# A minibinder against enterobactin synthase component D

Enterobactin synthase component D is a bacterial phosphopantetheinyl transferase involved in making the iron scavenger enterobactin. The site studied here was formed mainly by helices and loops, and combined aromatic and aliphatic side chains with many arginines and lysines and several acidic residues.

Target sequence: MNALPPLPACCTPLDAAWPLPNVLPQALWLSTQFDPGQLAADDFQRSGIEAPPSIQRSVAKRQAEFLAGRLCARAALQQLQRLDWVPPIGDDRAPIWPEHICGSITHSSGRAAAIVADKRHWRGLGMDLEHLLSAERAAKLAEQILTPAELQRRDQLPAELHALAVTLTFSIKESLFKALYPLVHKRFYFEHAEVLEWSAEGPVRMRLLTDLSEEWQHGRELQGQFAVQDDHLLSLVAIKA

Starting minibinder sequence: MDVEEYAGEAEEDFEEDDPDEKEFLKKLRKLMKKWRKAHKDGSPEAEKIMKQIIALILFFIRFKSIW

Structure prediction before any mutation:
Amino acid sequence: MNALPPLPACCTPLDAAWPLPNVLPQALWLSTQFDPGQLAADDFQRSGIEAPPSIQRSVAKRQAEFLAGRLCARAALQQLQRLDWVPPIGDDRAPIWPEHICGSITHSSGRAAAIVADKRHWRGLGMDLEHLLSAERAAKLAEQILTPAELQRRDQLPAELHALAVTLTFSIKESLFKALYPLVHKRFYFEHAEVLEWSAEGPVRMRLLTDLSEEWQHGRELQGQFAVQDDHLLSLVAIKA
Amino acid sequence: MDVEEYAGEAEEDFEEDDPDEKEFLKKLRKLMKKWRKAHKDGSPEAEKIMKQIIALILFFIRFKSIW
Repeated sequence: MNALPPLPACCTPLDAAWPLPNVLPQALWLSTQFDPGQLAADDFQRSGIEAPPSIQRSVAKRQAEFLAGRLCARAALQQLQRLDWVPPIGDDRAPIWPEHICGSITHSSGRAAAIVADKRHWRGLGMDLEHLLSAERAAKLAEQILTPAELQRRDQLPAELHALAVTLTFSIKESLFKALYPLVHKRFYFEHAEVLEWSAEGPVRMRLLTDLSEEWQHGRELQGQFAVQDDHLLSLVAIKA
Repeated sequence: MDVEEYAGEAEEDFEEDDPDEKEFLKKLRKLMKKWRKAHKDGSPEAEKIMKQIIALILFFIRFKSIW
């Protein structure tokens, strides 16, 4: 029996509308919105999702984020291949996917989403949702997120695009990390990658600035994409099998 | 940027009972205390400490986003 329990009141119906400029063949996306203020004490049990000890100890916001993200992931896996799987938290805090599946979970500001695919098609998926930074915060955070070359390129943009550039650079580097981490098993940070080019239509071109493995060496280029909706930026990096 | 507000927003995502997040919260609170003193005194160290606070928050955000 593959029927899923009803969604908790704190979550909206799952939405499958693809949110990015370019579809990802053979990948499945689901999203929801959630309200931590509507989280009920028995929502995990009623959903059939086990809250690990760290989540049990968390505030309602963190509990709701985890629940919403896992609801999206479970439903996406069921739709993709009729799998009955709720990704546990791994020792490295990454979700544990079935061995033949890659995926990513993201949440921000009452929104959660998951993307999944069979590794025969996509061997790395990284997704990140961010609230757009204010101009003030983008200016203050820029030196910690952007490389010197990226700062120079940002300075050449119209001022009204500076906050978008910083938000995008943060988000796409998060997505890059999430996509590569399962392949390299090595943490790397903002100074280890560089956005070379992006456009309003959504494509993003990037380059590694450090050696992560024999396959993923400095100078290697990758592409991603992004979209902006309702003061949120969603970015995706996908690595083809 | 109001670093007190930014740090407060970041703390809302931390779990005091999670061992890894408890360590980050401890570091964040210690840096905030140092920042408040330097800021009140008009010390040039306030800017250096603020950058350390931002780096810590960004590191934790990267850590959280793996979930």

All structures and binding outcomes described here were computed by a structure prediction model, and none was measured experimentally.

In the starting complex, acidic residues in the first third of the 67-residue binder paired with target Lys61, Arg62, Arg93 and Arg137. The binder's third helix ran past target Leu141, Gln144, Phe170 and Phe177. Each design was made from the best one so far, called the reference, and compared with it. The starting sequence was the first reference.

(1) Binder Leu58 to Phe changed a third-helix residue that lay against target Gln144, Ile145 and Phe170. The mutation was predicted to diminish binding and was not kept. The binder could no longer be placed reliably, so its new contacts were unknown. A rigid ring may have fitted this space less well than the smaller, branched leucine.

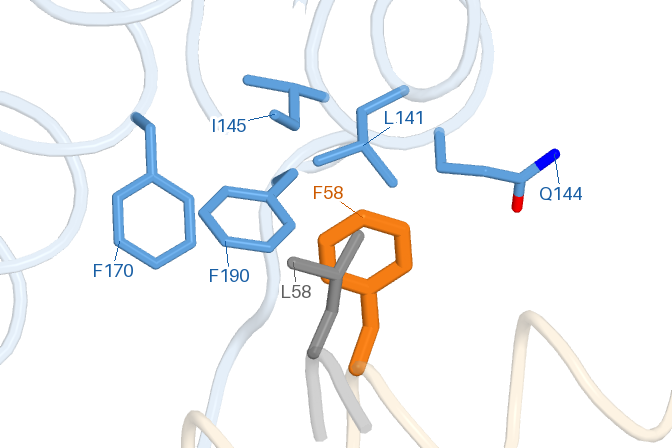
Binder Leu58 to Phe near target Gln144, Ile145 and Phe170, with the old side chain in gray, the new one in orange and target residues in blue. Each close-up shows one of several predicted models, with close polar atoms joined by dashes; the text follows the consensus of the predictions, so the two can differ.

(2) Binder Arg62 to Lys was combined with Lys64 to Asp, both in the third helix. The arginine had formed a salt bridge with target Glu174, hydrogen-bonded to the Phe188 backbone and rested against Phe177 and Phe190, while Lys64 only grazed target Arg62. Together the mutations were predicted to diminish binding, and the reference stood. No dependable arrangement emerged to show whether the shorter side chain or the new acid was responsible.

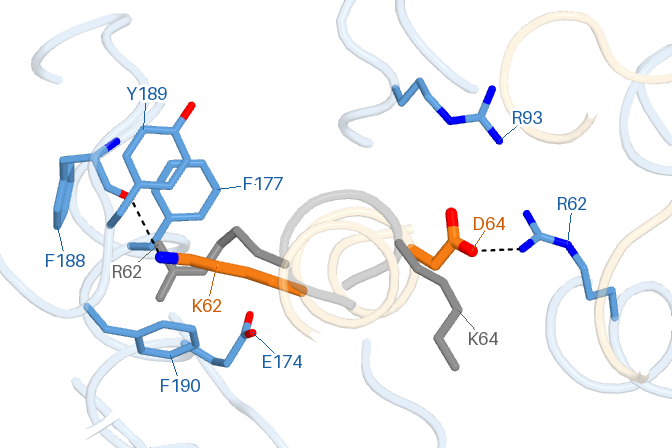
Binder Arg62 to Lys and Lys64 to Asp, with target Arg62, Arg93, Glu174 and Phe177.

(3) The next design paired binder Lys51 to His with Arg62 to Asp. These third-helix residues had made salt bridges with target Glu143 and Glu174, respectively. Predicted binding was greatly diminished, and both mutations were dropped. The complex was too uncertain to read. An aspartate would plausibly be ill suited beside target Glu174 and its aromatic neighbours, although its effect was not separated from that of the histidine.

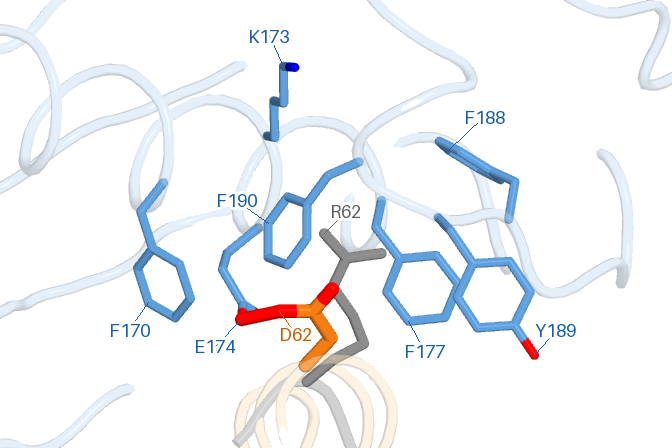
Binder Arg62 to Asp among target Glu174, Phe177 and Phe190.

(4) Binder Glu5 to Arg reversed a charge in the first helix, at a position in only marginal contact with target Arg137. This was predicted to diminish binding and was not carried forward. The model gave no trustworthy geometry, but repulsion between the two arginines was a reasonable explanation.

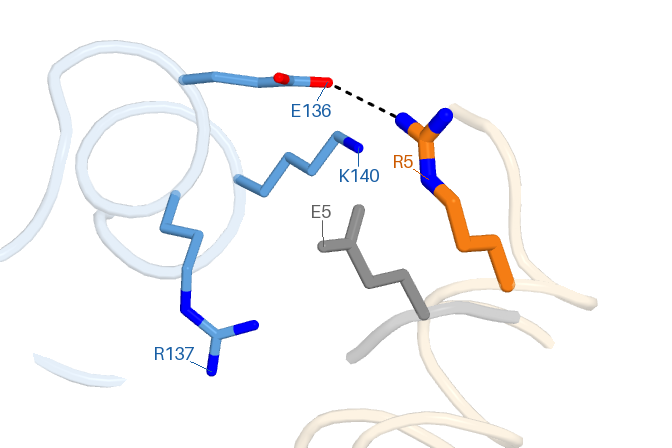
Binder Glu5 to Arg beside target Glu136, Arg137 and Lys140.

(5) Binder Glu21 to Ser, in the second helix, accompanied Arg62 to Lys. Glu21 had formed salt bridges with target Arg62 and Arg93, and the binder's arginine with target Glu174. Predicted binding was essentially unchanged, so the reference remained. Ser21 made no lasting contact, while Lys62 lay against target Glu174, Tyr189 and Phe190 and hydrogen-bonded to the Lys173 backbone. Binder Glu16 took up a salt bridge with target Arg62, perhaps compensating for the missing glutamate.

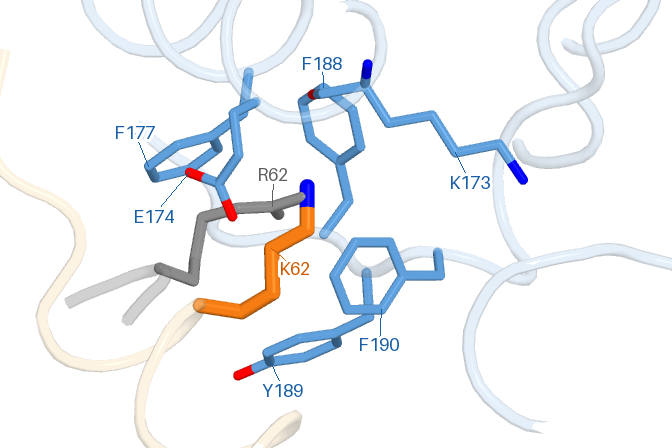
Binder Arg62 to Lys with target Lys173, Glu174, Tyr189 and Phe190.

(6) Binder Ile66 to Lys altered the end of the third helix, where the isoleucine touched target Arg93, Ala94 and Phe177. The model predicted diminished binding, and isoleucine was retained. The lysine's position was uncertain, but it probably sacrificed nonpolar contact while bringing positive charge near target Arg93.

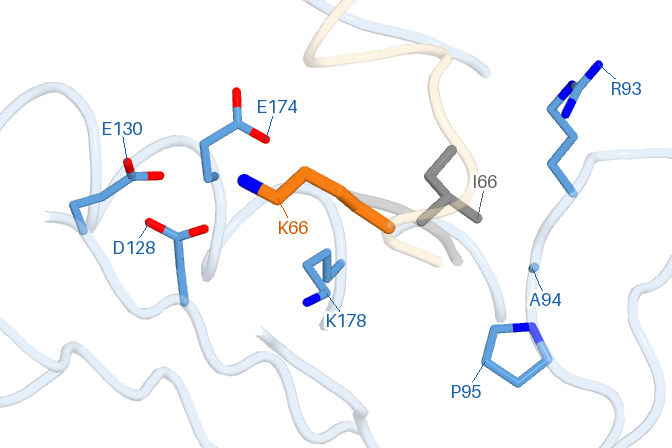
Binder Ile66 to Lys, with the variant overlaid on the reference pose, near target Arg93, Ala94, Glu174 and Lys178.

(7) Binder Glu9 to Gln replaced a first-helix acid, paired with target Arg137, by a neutral amide of similar size. The exchange was predicted to diminish binding and was set aside. Although no reliable complex was obtained, the similarity in shape suggested that the charge itself mattered.

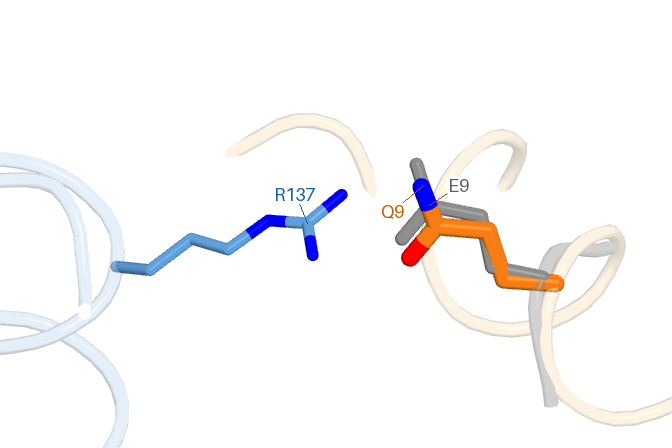
Binder Glu9 to Gln, with the variant overlaid on the reference pose, beside target Arg137.

(8) Binder Lys64 to Ile put a branched hydrocarbon where the lysine had only brushed target Arg62. It was predicted to boost binding greatly, and this design became the reference. The backbone of Ile64 hydrogen-bonded to target Arg93. Farther along the helix, binder Met50 met target Lys140, and the backbones of binder Lys51 and Ala55 bonded to target Gln144, while some contacts with target Ala94, Glu174 and Tyr189 were lost. Removing a positive charge near the target's arginines may have let the whole helix settle differently.

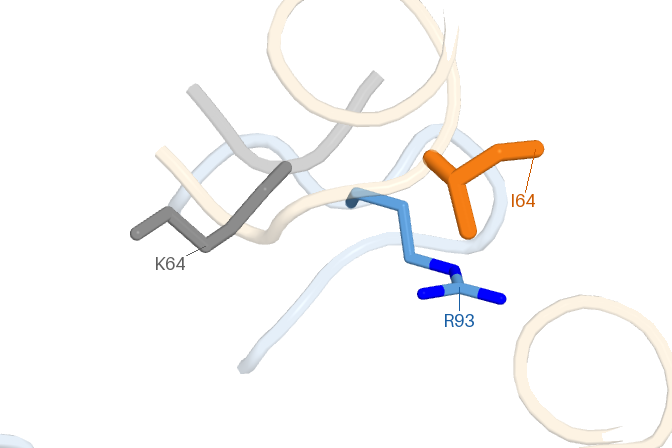
Binder Lys64 to Ile beside target Arg93, with the earlier binder overlaid on the new pose.

(9) Binder Asp13 to Leu changed a first-helix residue that formed a salt bridge with target Lys61. Binding was predicted to diminish, so the aspartate stayed. Leu13 made a backbone hydrogen bond to target Arg62 but could not pair with Lys61. Binder Phe59 regained contact with target Tyr189, yet the backbone bonds to target Gln144 disappeared. The lost polar interactions probably outweighed the gains.

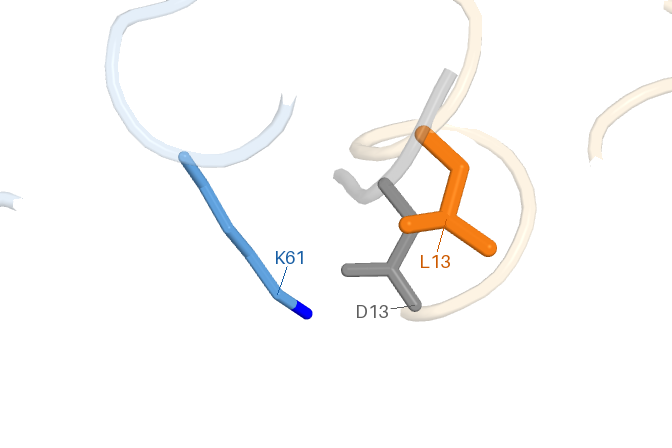
Binder Asp13 to Leu beside target Lys61.

(10) Binder Ile54 to Ser placed a small polar group where the third helix rested on target Lys140, Leu141 and Gln144. This mutation was predicted to diminish binding sharply and was discarded. The binder had no well-defined placement. Serine was presumably unable to cover the leucine and the hydrocarbon portions of its neighbours as isoleucine had.

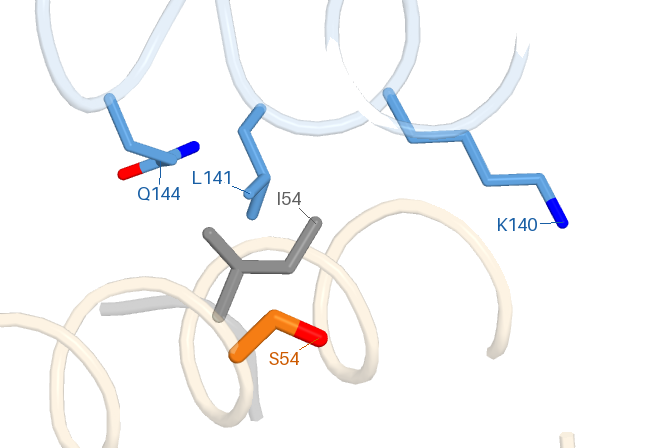
Binder Ile54 to Ser with target Lys140, Leu141 and Gln144.

(11) Binder Lys51 to Ser was tested with Leu58 to Asn. In the reference, the Lys51 backbone bonded to target Gln144, and Leu58 contacted target Gln144, Phe170 and Phe190. The pair greatly diminished predicted binding, and neither was kept. New contacts could not be assigned. A polar amide against the aromatic rings was a likely cost, though the serine may also have contributed.

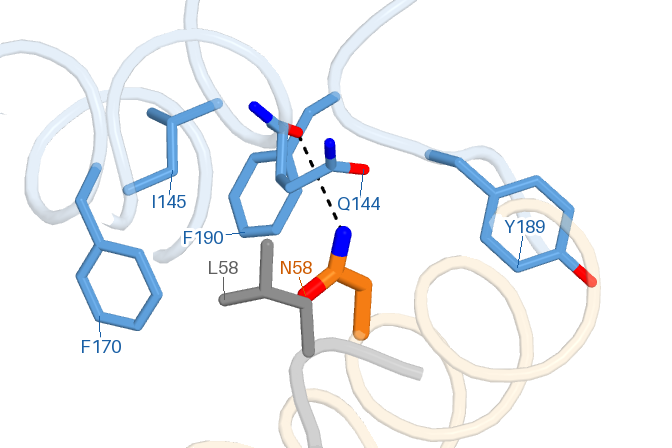
Binder Leu58 to Asn near target Gln144, Phe170 and Phe190.

(12) Binder Glu21 to Arg reversed the charge that paired with target Arg62 and Arg93. Predicted binding was strongly diminished, leaving the reference in place. The model did not settle on a credible complex. Since serine had been tolerated here in design 5, a bulky cation beside the target's arginines seemed a better explanation than loss of the salt bridges alone.

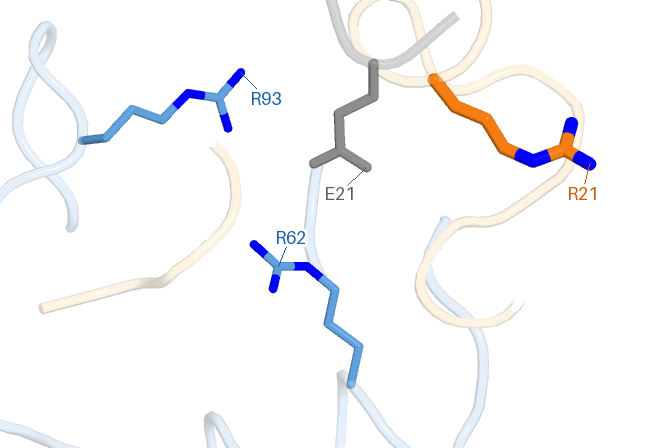
Binder Glu21 to Arg with target Arg62 and Arg93.

(13) Binder Met1 to Phe and Arg62 to Phe introduced rings at separate places. Met1 had no persistent contact in the reference, whereas the arginine paired with target Glu174, bonded to the backbones of Lys173 and Phe188, and lay among Phe177, Tyr189 and Phe190. The combination was predicted to boost binding greatly and became the reference. Phe1 lay across target Glu136, Arg137, Lys140 and Leu141, and Phe62 nestled against target Lys173, Glu174, Phe177, Tyr189 and Phe190. Added nonpolar contact probably more than repaid the arginine's polar bonds, but neither ring could be credited alone.

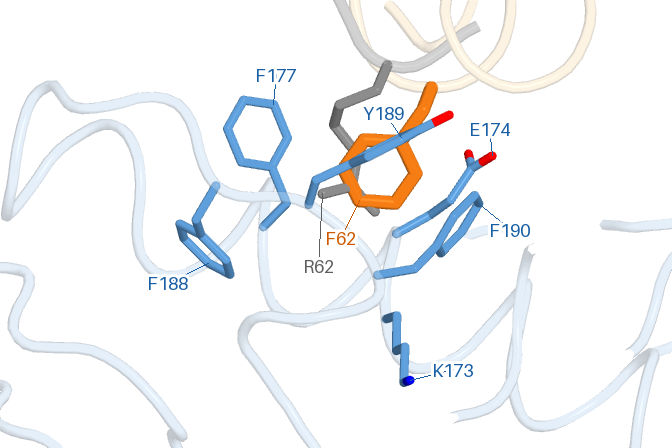
Binder Arg62 to Phe among target Lys173, Glu174, Phe177, Tyr189 and Phe190.

(14) Binder Trp67 to Lys changed the C-terminal residue, which touched target Arg93, Ala94, Pro95, Phe177, Lys178 and Tyr181. Computed binding stayed about level, and tryptophan was retained. Lys67 formed a salt bridge with target Glu174 and a hydrogen bond between its backbone and that of target Arg93. These polar interactions may have offset the loss of the broad ring.

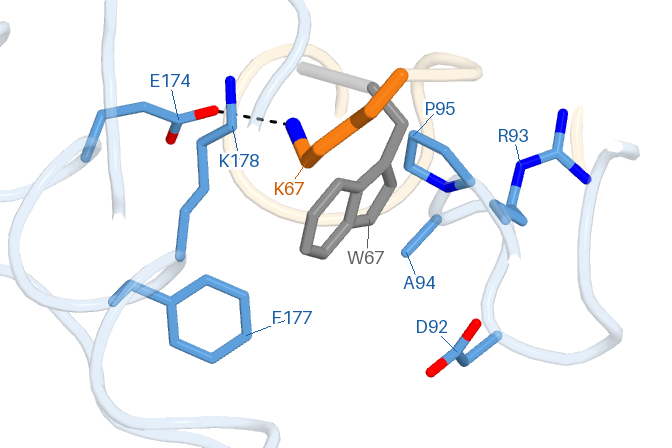
Binder Trp67 to Lys near target Arg93, Pro95, Glu174 and Lys178.

(15) Binder Glu21 to Leu was joined by Lys51 to Arg. The glutamate had paired with target Arg62 and Arg93, while the lysine paired with target Glu143 and made a backbone bond to Gln144. Binding was predicted to diminish greatly, and the design was dropped. Its geometry remained unresolved. Leucine may have suited the charged surroundings less well than glutamate or serine, but an effect of the new arginine could not be excluded.

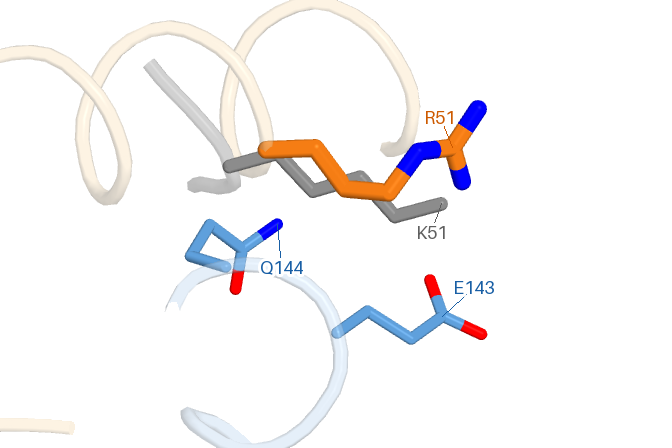
Binder Lys51 to Arg beside target Glu143 and Gln144.

(16) Binder Glu5 to Arg was combined with Ala55 to Leu. Glu5 lay just within reach of target Arg137, and the backbone of Ala55, in the third helix, bonded to target Gln144. The mutations were predicted to diminish binding and were not adopted. Leu55 pressed against target Gln144, which lost its bond to the binder's Lys51 backbone. Arg5 sat close to target Arg137, supporting the repulsion proposed for design 4, while the leucine's own effect remained unknown.

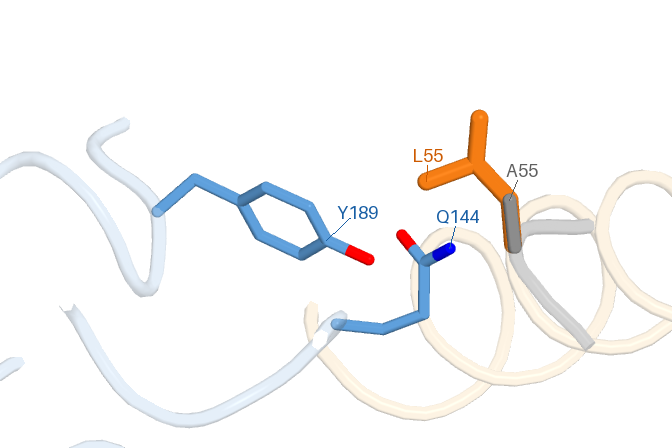
Binder Ala55 to Leu with target Gln144 and Tyr189.

(17) Binder Phe14 to Ala and Glu15 to Asn altered the loop after the first helix. Phe14 had scarcely reached target Arg62, and Glu15 rested on target Ser58. This design was predicted to boost binding and became the reference. Ala14 remained peripheral, but Asn15 hydrogen-bonded to target Ser58 and the backbone of target Ser54. Elsewhere, binder Glu47 paired with target Lys140, and binder Ile61 regained contact with target Phe170. The amide's ability to donate hydrogen bonds may have helped, as may removal of the neighbouring ring.

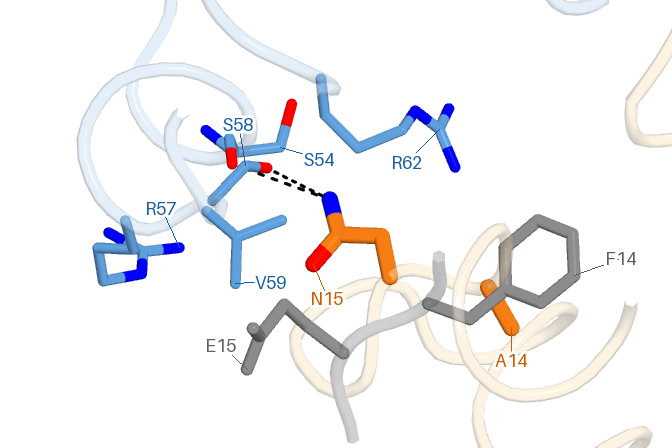
Binder Glu15 to Asn and Phe14 to Ala near target Ser54, Ser58 and Arg62.

(18) Binder Phe62 to Trp and Ile66 to Trp enlarged two third-helix residues. Phe62 occupied the pocket lined by target Phe177, Tyr189 and Phe190, and Ile66 touched target Glu174, Phe177 and Lys178. The prediction was for diminished binding, so the reference was kept. Trp62 additionally reached target Phe188, and Trp66 reached target Ala94 and Tyr181. However, binder Asn15 lost its bond to target Ser58, and binder Ile64 and Trp67 no longer rested on target Arg93. The extra bulk may have displaced other parts of the interface.

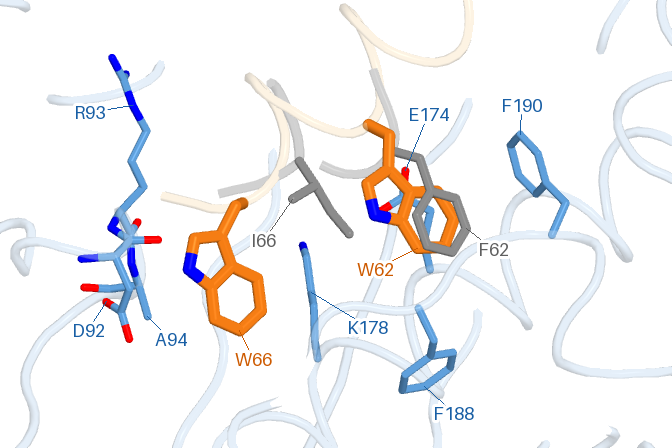
Binder Phe62 to Trp and Ile66 to Trp with target Arg93, Ala94, Lys178, Phe188 and Phe190.

The best design overall was design 17, whose predicted binding was greatly boosted over that of the start and whose interface was modelled with confidence. It carried Met1 to Phe, Phe14 to Ala, Glu15 to Asn, Arg62 to Phe and Lys64 to Ile.

Final sequence: FDVEEYAGEAEEDANEDDPDEKEFLKKLRKLMKKWRKAHKDGSPEAEKIMKQIIALILFFIFFISIW

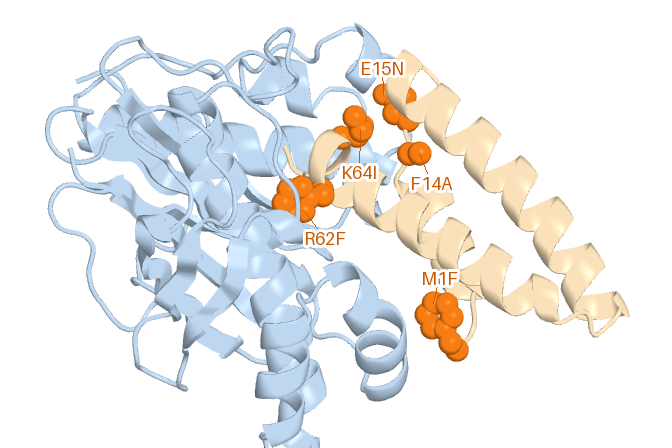
The final complex, with the target in pale blue, the binder in pale orange and side chains that differ from the start as orange spheres.

The predictions favored a largely nonpolar face on the binder's third helix. Ile54 covered target Leu141, Leu58 met target Ile145 and Phe170, and Ile66 lay on target Phe177. Designs with polar residues at these positions fared worse, as did the one with phenylalanine at 58. Isoleucine was much preferred to lysine at binder position 64. Phenylalanine at 62, in the target's aromatic pocket, was favored jointly with phenylalanine at 1, near target Leu141. Position 67 was more permissive, accepting either tryptophan or lysine.

Around this core, the predictions favored acids facing the target's basic residues: binder Glu9 at Arg137, Asp13 at Lys61, and Glu21 at Arg62 and Arg93, although serine at 21 was tolerated in a design where another acid stepped in. In the binder's loop, they favored a hydrogen-bonding asparagine at 15 together with alanine at 14. They argued against positive charge at binder positions 5, 21, 64 and 66 and, on the less direct evidence of paired mutations, against aspartate at 62 or tryptophans at both 62 and 66.